User: A methionine on one of the target's helices, surrounded by binder side chains, marks this site. The target is Chromosomal replication initiator DnaA C-terminal domain-containing protein, and its partner is a 93-residue minibinder.

Target sequence: MCKSEIFAKIINIVSKETEVSVDQILSSDKNMETVDAQYLLVFFLFESGMYPSQIAAHIHKTKRAVNYMISNFHERMESGKMMRIYWDDIKNLLGNN

Starting binder: MSEEERKEAIIKLLKKWYRAYVRSHDTEKEQKEKLKEVAKEFEELKEKGILTEEEIEVVNEAIKRINYYLNGDQEGAKVGMELAPDLILKIYQ

The predicted pose of the binder on its target:
Amino acid sequence: MCKSEIFAKIINIVSKETEVSVDQILSSDKNMETVDAQYLLVFFLFESGMYPSQIAAHIHKTKRAVNYMISNFHERMESGKMMRIYWDDIKNLLGNN
Amino acid sequence: MSEEERKEAIIKLLKKWYRAYVRSHDTEKEQKEKLKEVAKEFEELKEKGILTEEEIEVVNEAIKRINYYLNGDQEGAKVGMELAPDLILKIYQ
Repeated sequence: MCKSEIFAKIINIVSKETEVSVDQILSSDKNMETVDAQYLLVFFLFESGMYPSQIAAHIHKTKRAVNYMISNFHERMESGKMMRIYWDDIKNLLGNN
Repeated sequence: MSEEERKEAIIKLLKKWYRAYVRSHDTEKEQKEKLKEVAKEFEELKEKGILTEEEIEVVNEAIKRINYYLNGDQEGAKVGMELAPDLILKIYQ
């Protein structure tokens, strides 16, 4: 599966599971539900093997922002039960081990 | 309906409850309309007579908290935001 197919698969699963639209996920909105979806998207893109610079280009953020989100994802998941639930559900849908 | 399908139906509504609460772009009127719909869906699921006693308790708690919010109890809404994930985890058990 090429990188554009991986991106489309993951963003659509994240969008469906969080009910945040693809357009909203790719926006500059700072609200909690959009930011949570963006963290999930970045994490799963990184786990799929995309480089931070490639992720940054796809989601219209800087590489620095992407690296920050990757490094802080586990803290967000540990402090938020709903983030943990989303992470588990999306992981199972993707079939990751 | 299988146990898995039943649990998925409950979890879908619990997630819908959580999302209706956290949507920051909705007006209060829009938020309340979404929550009324979720409460109605919970009642319809209960009326099918397929839920276990424990599952009915979960659904009843969600309905109760939604109704508190709809009647102007903002603390009920805050509790609902924390409670929905807890209830999801209980169903996954």

How do they meet?

Model: The structures and binding effects here are all computed, so experiments could show something different. That methionine, target M82, lies against K15 and Y18 of binder helix 1 and P85 and I88 of binder helix 4. Around it, the target offers hydrophobic I85, basic K81 and acidic E17, E19 and D89. Each design alters the parent sequence, meaning the best binder so far.

User: Binder R23 hydrogen-bonds to the backbone of target E19, and binder D86 forms a salt bridge with target K81. What do R23→K and D86→L do?

Model: The design ranks about the same, so the parent sequence stays. The lysine only grazes target E19 and E33, and the leucine has no lasting contact, suggesting that neither original bond is essential here.

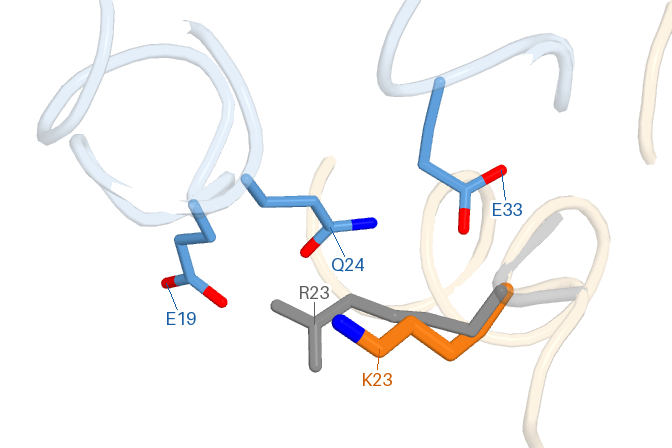
R23→K near target E19, Q24 and E33, with the old side chain gray, the new one orange and target residues blue. Only one of the repeated predictions is pictured each time, with dashes for its possible hydrogen bonds; the discussion ignores those that don't recur across predictions.

User: What about H25→S with D86→F? Binder H25, in the loop after helix 1, brushes target D29 and N31, while D86 pairs with target K81.

Model: Predicted binding is weaker. Neither new residue holds the target, and binder S24 loses its hold on target N31. Since losing the salt bridge is tolerated in the previous design, a shifted loop or the bulky phenylalanine may be responsible.

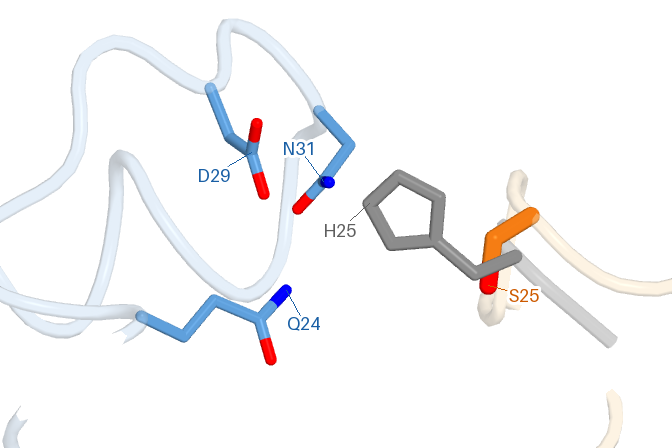
H25→S with target Q24, D29 and N31.

User: Binder V22 rests on target M32, and binder L89 on target I85. How do V22→K and L89→F fare?

Model: They come out behind in the prediction. F89 still meets target I85, but K22 only skims target M32 and E33. Binder S24 and M81 also let go of target N31 and M32, respectively, so that edge of the interface may loosen.

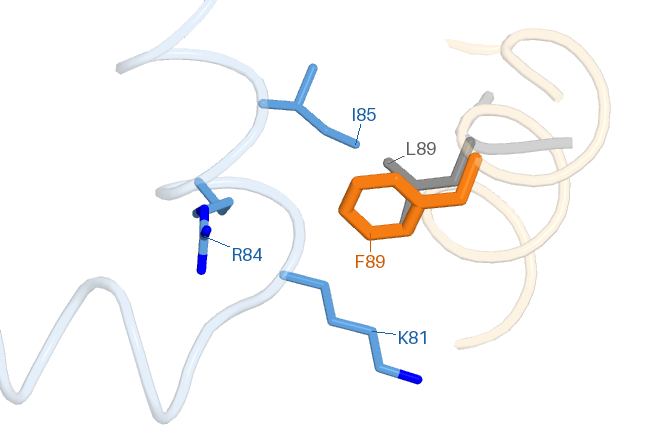
L89→F beside target K81, R84 and I85.

User: And V22→S with Y92→K? The valine contacts target M32, and the tyrosine, in helix 4, hydrogen-bonds to target D89.

Model: This design ranks better and becomes the parent sequence. K92 forms a salt bridge with target D89, while S22 just brushes target M32 and E33. Binder R23 settles against target E33, and binder S24 loses its hydrogen bond to target N31. Pairing opposite charges plausibly helps, though the two changes are not separated.

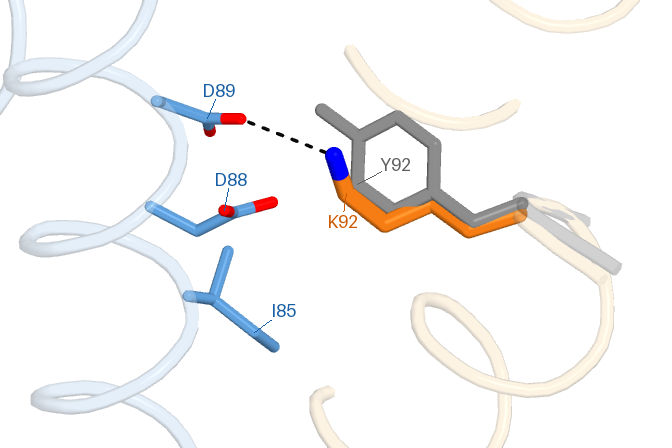
Y92→K with target I85, D88 and D89.

User: Binder R19, in helix 1, bonds to target E17's backbone and lies along target E19 in a salt bridge. Binder E54, in helix 3, has no stable contact. What follows from R19→Q and E54→K?

Model: Predicted binding is about unchanged, and neither is kept. Q19 trades the salt bridge for a hydrogen bond to target Y86 and retains the other contacts, perhaps an even exchange.

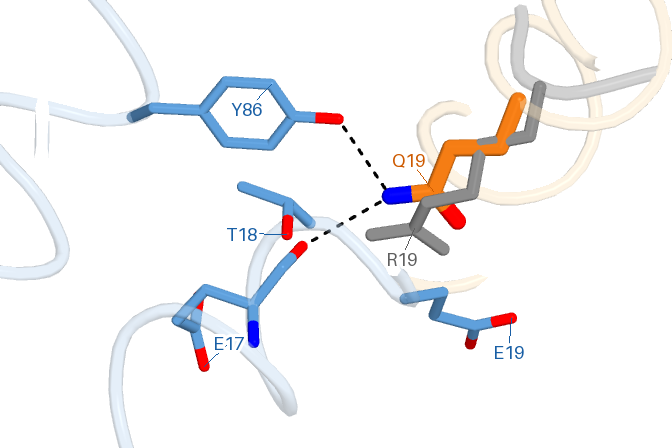
R19→Q among target E17, T18, E19 and Y86.

User: Suppose R19→Q comes with F42→L, at a helix 2 position that doesn't engage the target?

Model: The ranking is again level, and the parent sequence stands. Q19 repeats its bond to target Y86. Binder K16 pairs with target E19 and binder H25 bonds to target D29, without evident benefit.

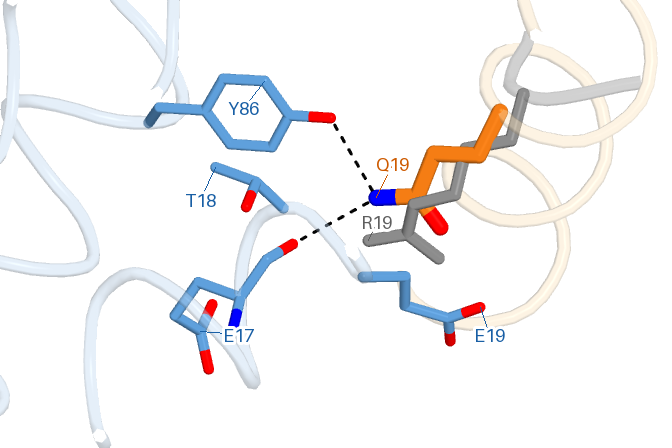
R19→Q with target E17, T18, E19 and Y86.

User: How about E4→K and H25→K? Binder E4, in helix 1, has no lasting contact, and H25 now grazes target Q24 and E33.

Model: The design roughly ties with the parent sequence and is set aside. K25 gains a salt bridge to target D29, but such a pair may barely repay the cost of displacing water.

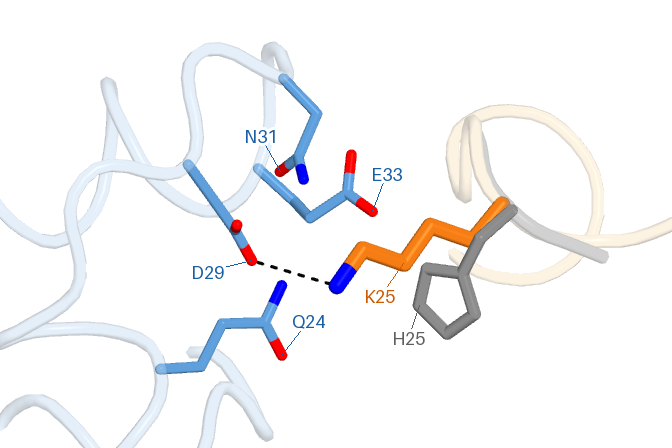
H25→K near target Q24, D29, N31 and E33.

User: Binder Y18 lies against target M82. What happens with Y18→L, plus H25→L at that lightly touching loop position?

Model: Predicted binding is far weaker, and the binder cannot be placed reliably, so its contacts are unknown. Aromatic rings suit methionine's sulfur, making the lost tyrosine a plausible cause, although H25→L may contribute.

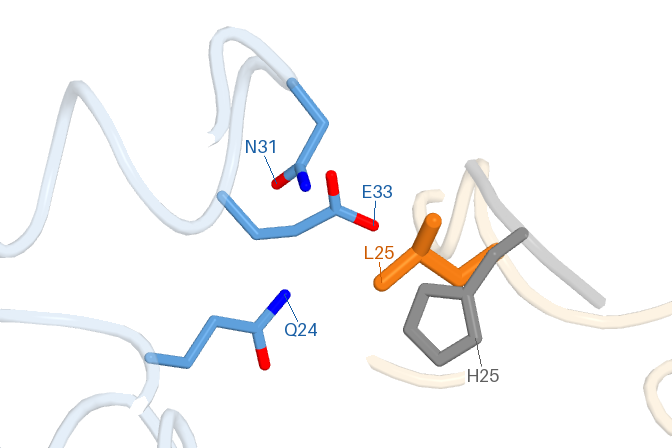
H25→L with target Q24, N31 and E33.

User: In helix 4, binder M81 now lacks a steady contact, while K92 pairs with target D89. What of M81→S and K92→M?

Model: That design ranks worse. S81 stays unengaged, M92 only skims target D88 and D89, and binder K15 loses its salt bridge to target E17. Removing a positive charge beside these acids is the likeliest explanation.

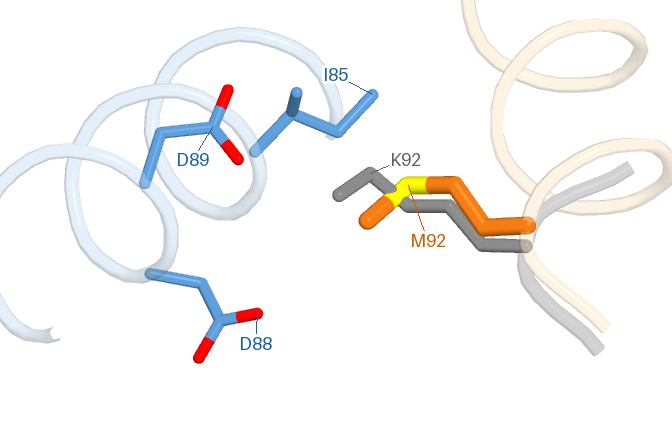
K92→M beside target I85, D88 and D89.

User: Binder D86 leans on and pairs with target K81, and binder I88 sits against target M82 and I85. What do D86→S and I88→Y give?

Model: They come out far behind in the prediction, with no trustworthy arrangement of the complex. Position 86 accepts leucine in an earlier design, so I suspect tyrosine is too large for the hydrophobic spot at 88.

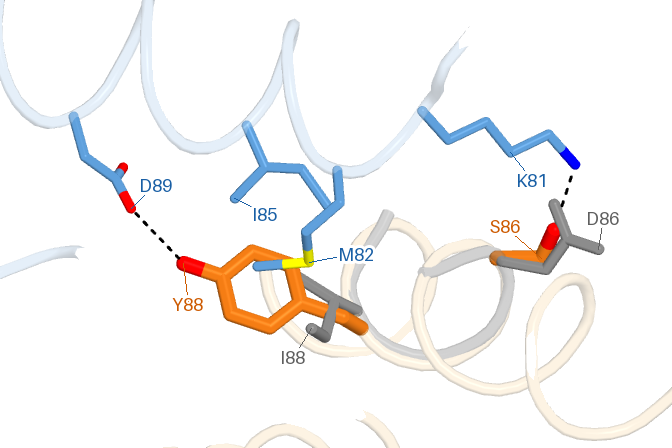
I88→Y and D86→S with target K81, M82, I85 and D89.

User: And R19→K with L89→K? The arginine holds target E17 and E19, and the leucine covers target I85.

Model: The design ranks far worse. K19 still touches target E19 but bonds to target E33 and the T18 backbone, while binder R23 loses its contacts with those same residues. K89 remains against target I85. Either the disturbed loop or a charge on that hydrophobic surface could be costly.

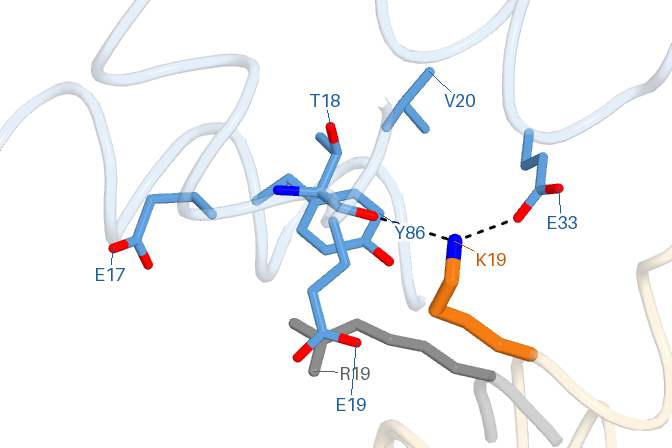
R19→K among target E17, T18, E19, V20, E33 and Y86.

User: What if that arginine changes by R19→H, and H25→M replaces the histidine brushing target Q24 and E33?

Model: Predicted binding holds about level, and the parent sequence remains. H19 rests on target T18 and E19 and hydrogen-bonds to target E19 and Y86, which may compensate for the lost salt bridge. M25 makes only glancing contact.

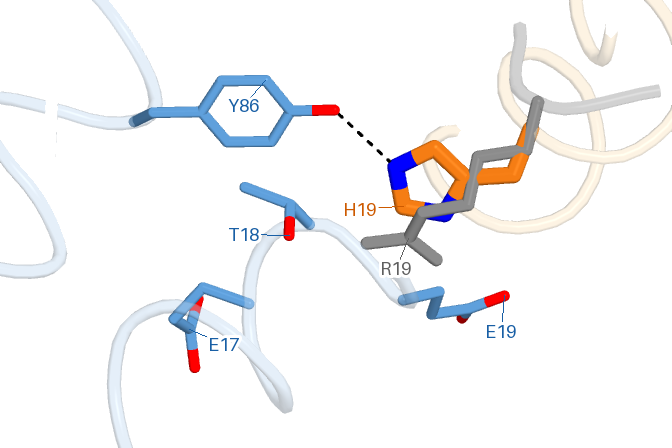
R19→H with target E17, T18, E19 and Y86.

User: Binder R23 bonds to the target backbone at T18 and E19 and leans on E33. Binder P85 meets target K81 and M82. How do R23→K and P85→E do?

Model: They come out behind in the prediction. K23 merely grazes target E19 and E33. E85 keeps proline's contacts and bonds to target M82's backbone, and binder K92 also pairs with target D88. R23→K is tolerated earlier, so a partly buried glutamate may be the cost, though arginine now has more contacts to lose.

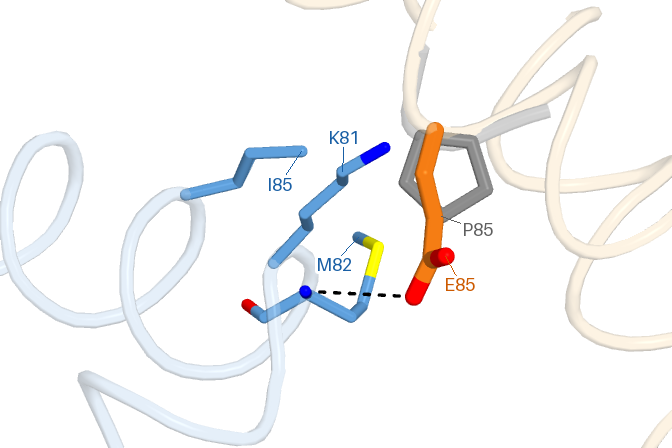
P85→E beside target K81, M82 and I85.

User: What about R19→L and I88→V, where arginine holds target E17 and E19 and isoleucine spans target M82 and I85?

Model: Predicted binding is weaker. L19 touches target E19 and E33 without polar bonds, and V88 reaches only target I85. Binder K15 loses target M82 and D89, though binder K12 gains a salt bridge to target E19. Poorer coverage of the methionine and lost bonding at binder position 19 may both matter.

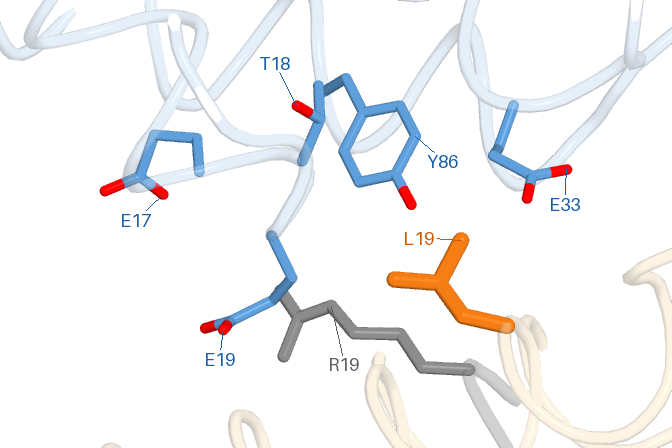
R19→L with target E17, T18, E19, E33 and Y86.

User: Binder S22 skims target M32 and E33, and the backbone of binder S24 bonds to target E33. What comes of S22→Y and S24→K?

Model: This design ranks far worse. Y22 hardly reaches target E33, and K24 makes no stable contact. The turn out of helix 1 may have little room for large side chains.

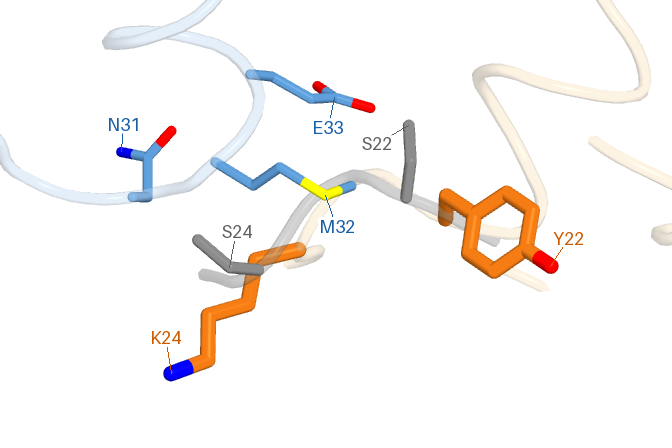
S24→K and S22→Y near target N31, M32 and E33.

User: How does R19→Q fare with Y21→L? The arginine holds target E17 and E19, while the tyrosine, also in helix 1, has no lasting target contact.

Model: Predicted binding is stronger, and this becomes the parent sequence. Q19 lies on target E19 and bonds to target Y86 and the E17 backbone, while L21 stays unengaged. The other R19→Q designs rank level, which points to Y21→L or the combination, but leucine's contacts don't explain the gain.

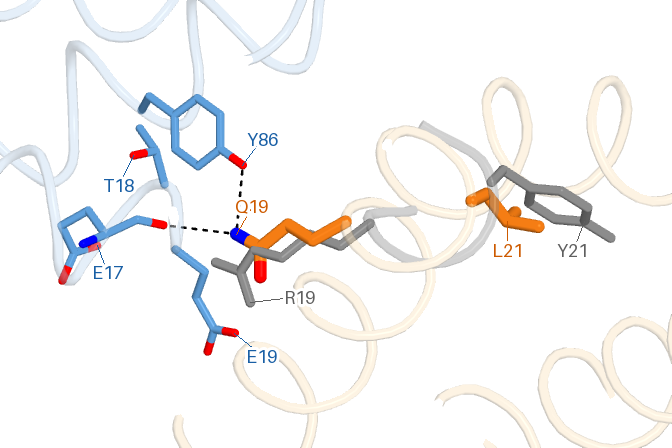
R19→Q and Y21→L with target E17, T18, E19 and Y86.

User: Binder S24 now rests on target N31 and bonds to target E33 through backbone and side chain. Binder P85 touches target M82. What about S24→H and P85→L?

Model: They come out far behind in the prediction. H24 only brushes target E33. L85 contacts target K81 and M82, but binder I88 loses that methionine. Larger residues may disrupt the close fit at either spot.

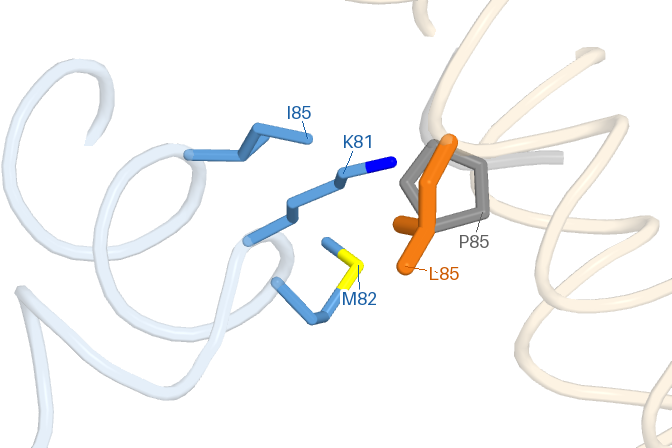
P85→L beside target K81, M82 and I85.

User: And K16→I with K92→V? Binder K16, in helix 1, grazes target E19, and K92 pairs with target D89.

Model: The design ranks worse. Neither replacement engages the target, and binder K15 and R23 lose some contacts, although binder M81 and L89 gain others. As with K92→M, the missing salt bridge probably contributes.

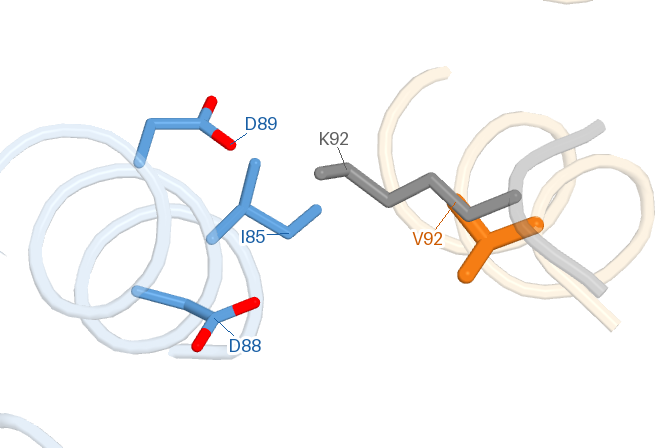
K92→V with target I85, D88 and D89.

User: Which design is best overall?

Model: The one carrying R19→Q, Y21→L, V22→S and Y92→K. It ranks far better than the starting binder, and its interface is confidently predicted.

Final binder: MSEEERKEAIIKLLKKWYQALSRSHDTEKEQKEKLKEVAKEFEELKEKGILTEEEIEVVNEAIKRINYYLNGDQEGAKVGMELAPDLILKIKQ

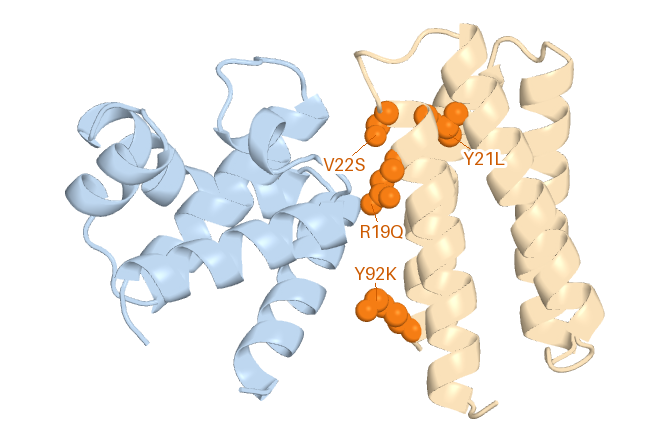
The final complex, with the target pale blue, the binder pale orange and side chains that differ from the start as orange spheres.

User: What does this target want from a binder?

Model: The changes come in pairs, so individual preferences are inferred. The predictions favor a close hydrophobic fit over target M82 and I85, supplied by the binder's aromatic Y18, compact P85 and aliphatic I88 and L89. Around it they favor positive charges, with binder K15 pairing with target E17 and D89, and binder K92 with target D89.

Binder position 19 suits glutamine, arginine or histidine, which hydrogen-bond around target E19. The best design also has leucine at 21, small serines at 22 and 24, and R23 holding the target backbone. Binder positions 25 and 86 accept some substitutions.

The predictions disfavor designs that lose the binder's ring at 18 or charge at 92, resize I88, enlarge 22, 24 or 85, put lysine or leucine at 19, or put lysine or phenylalanine at 89.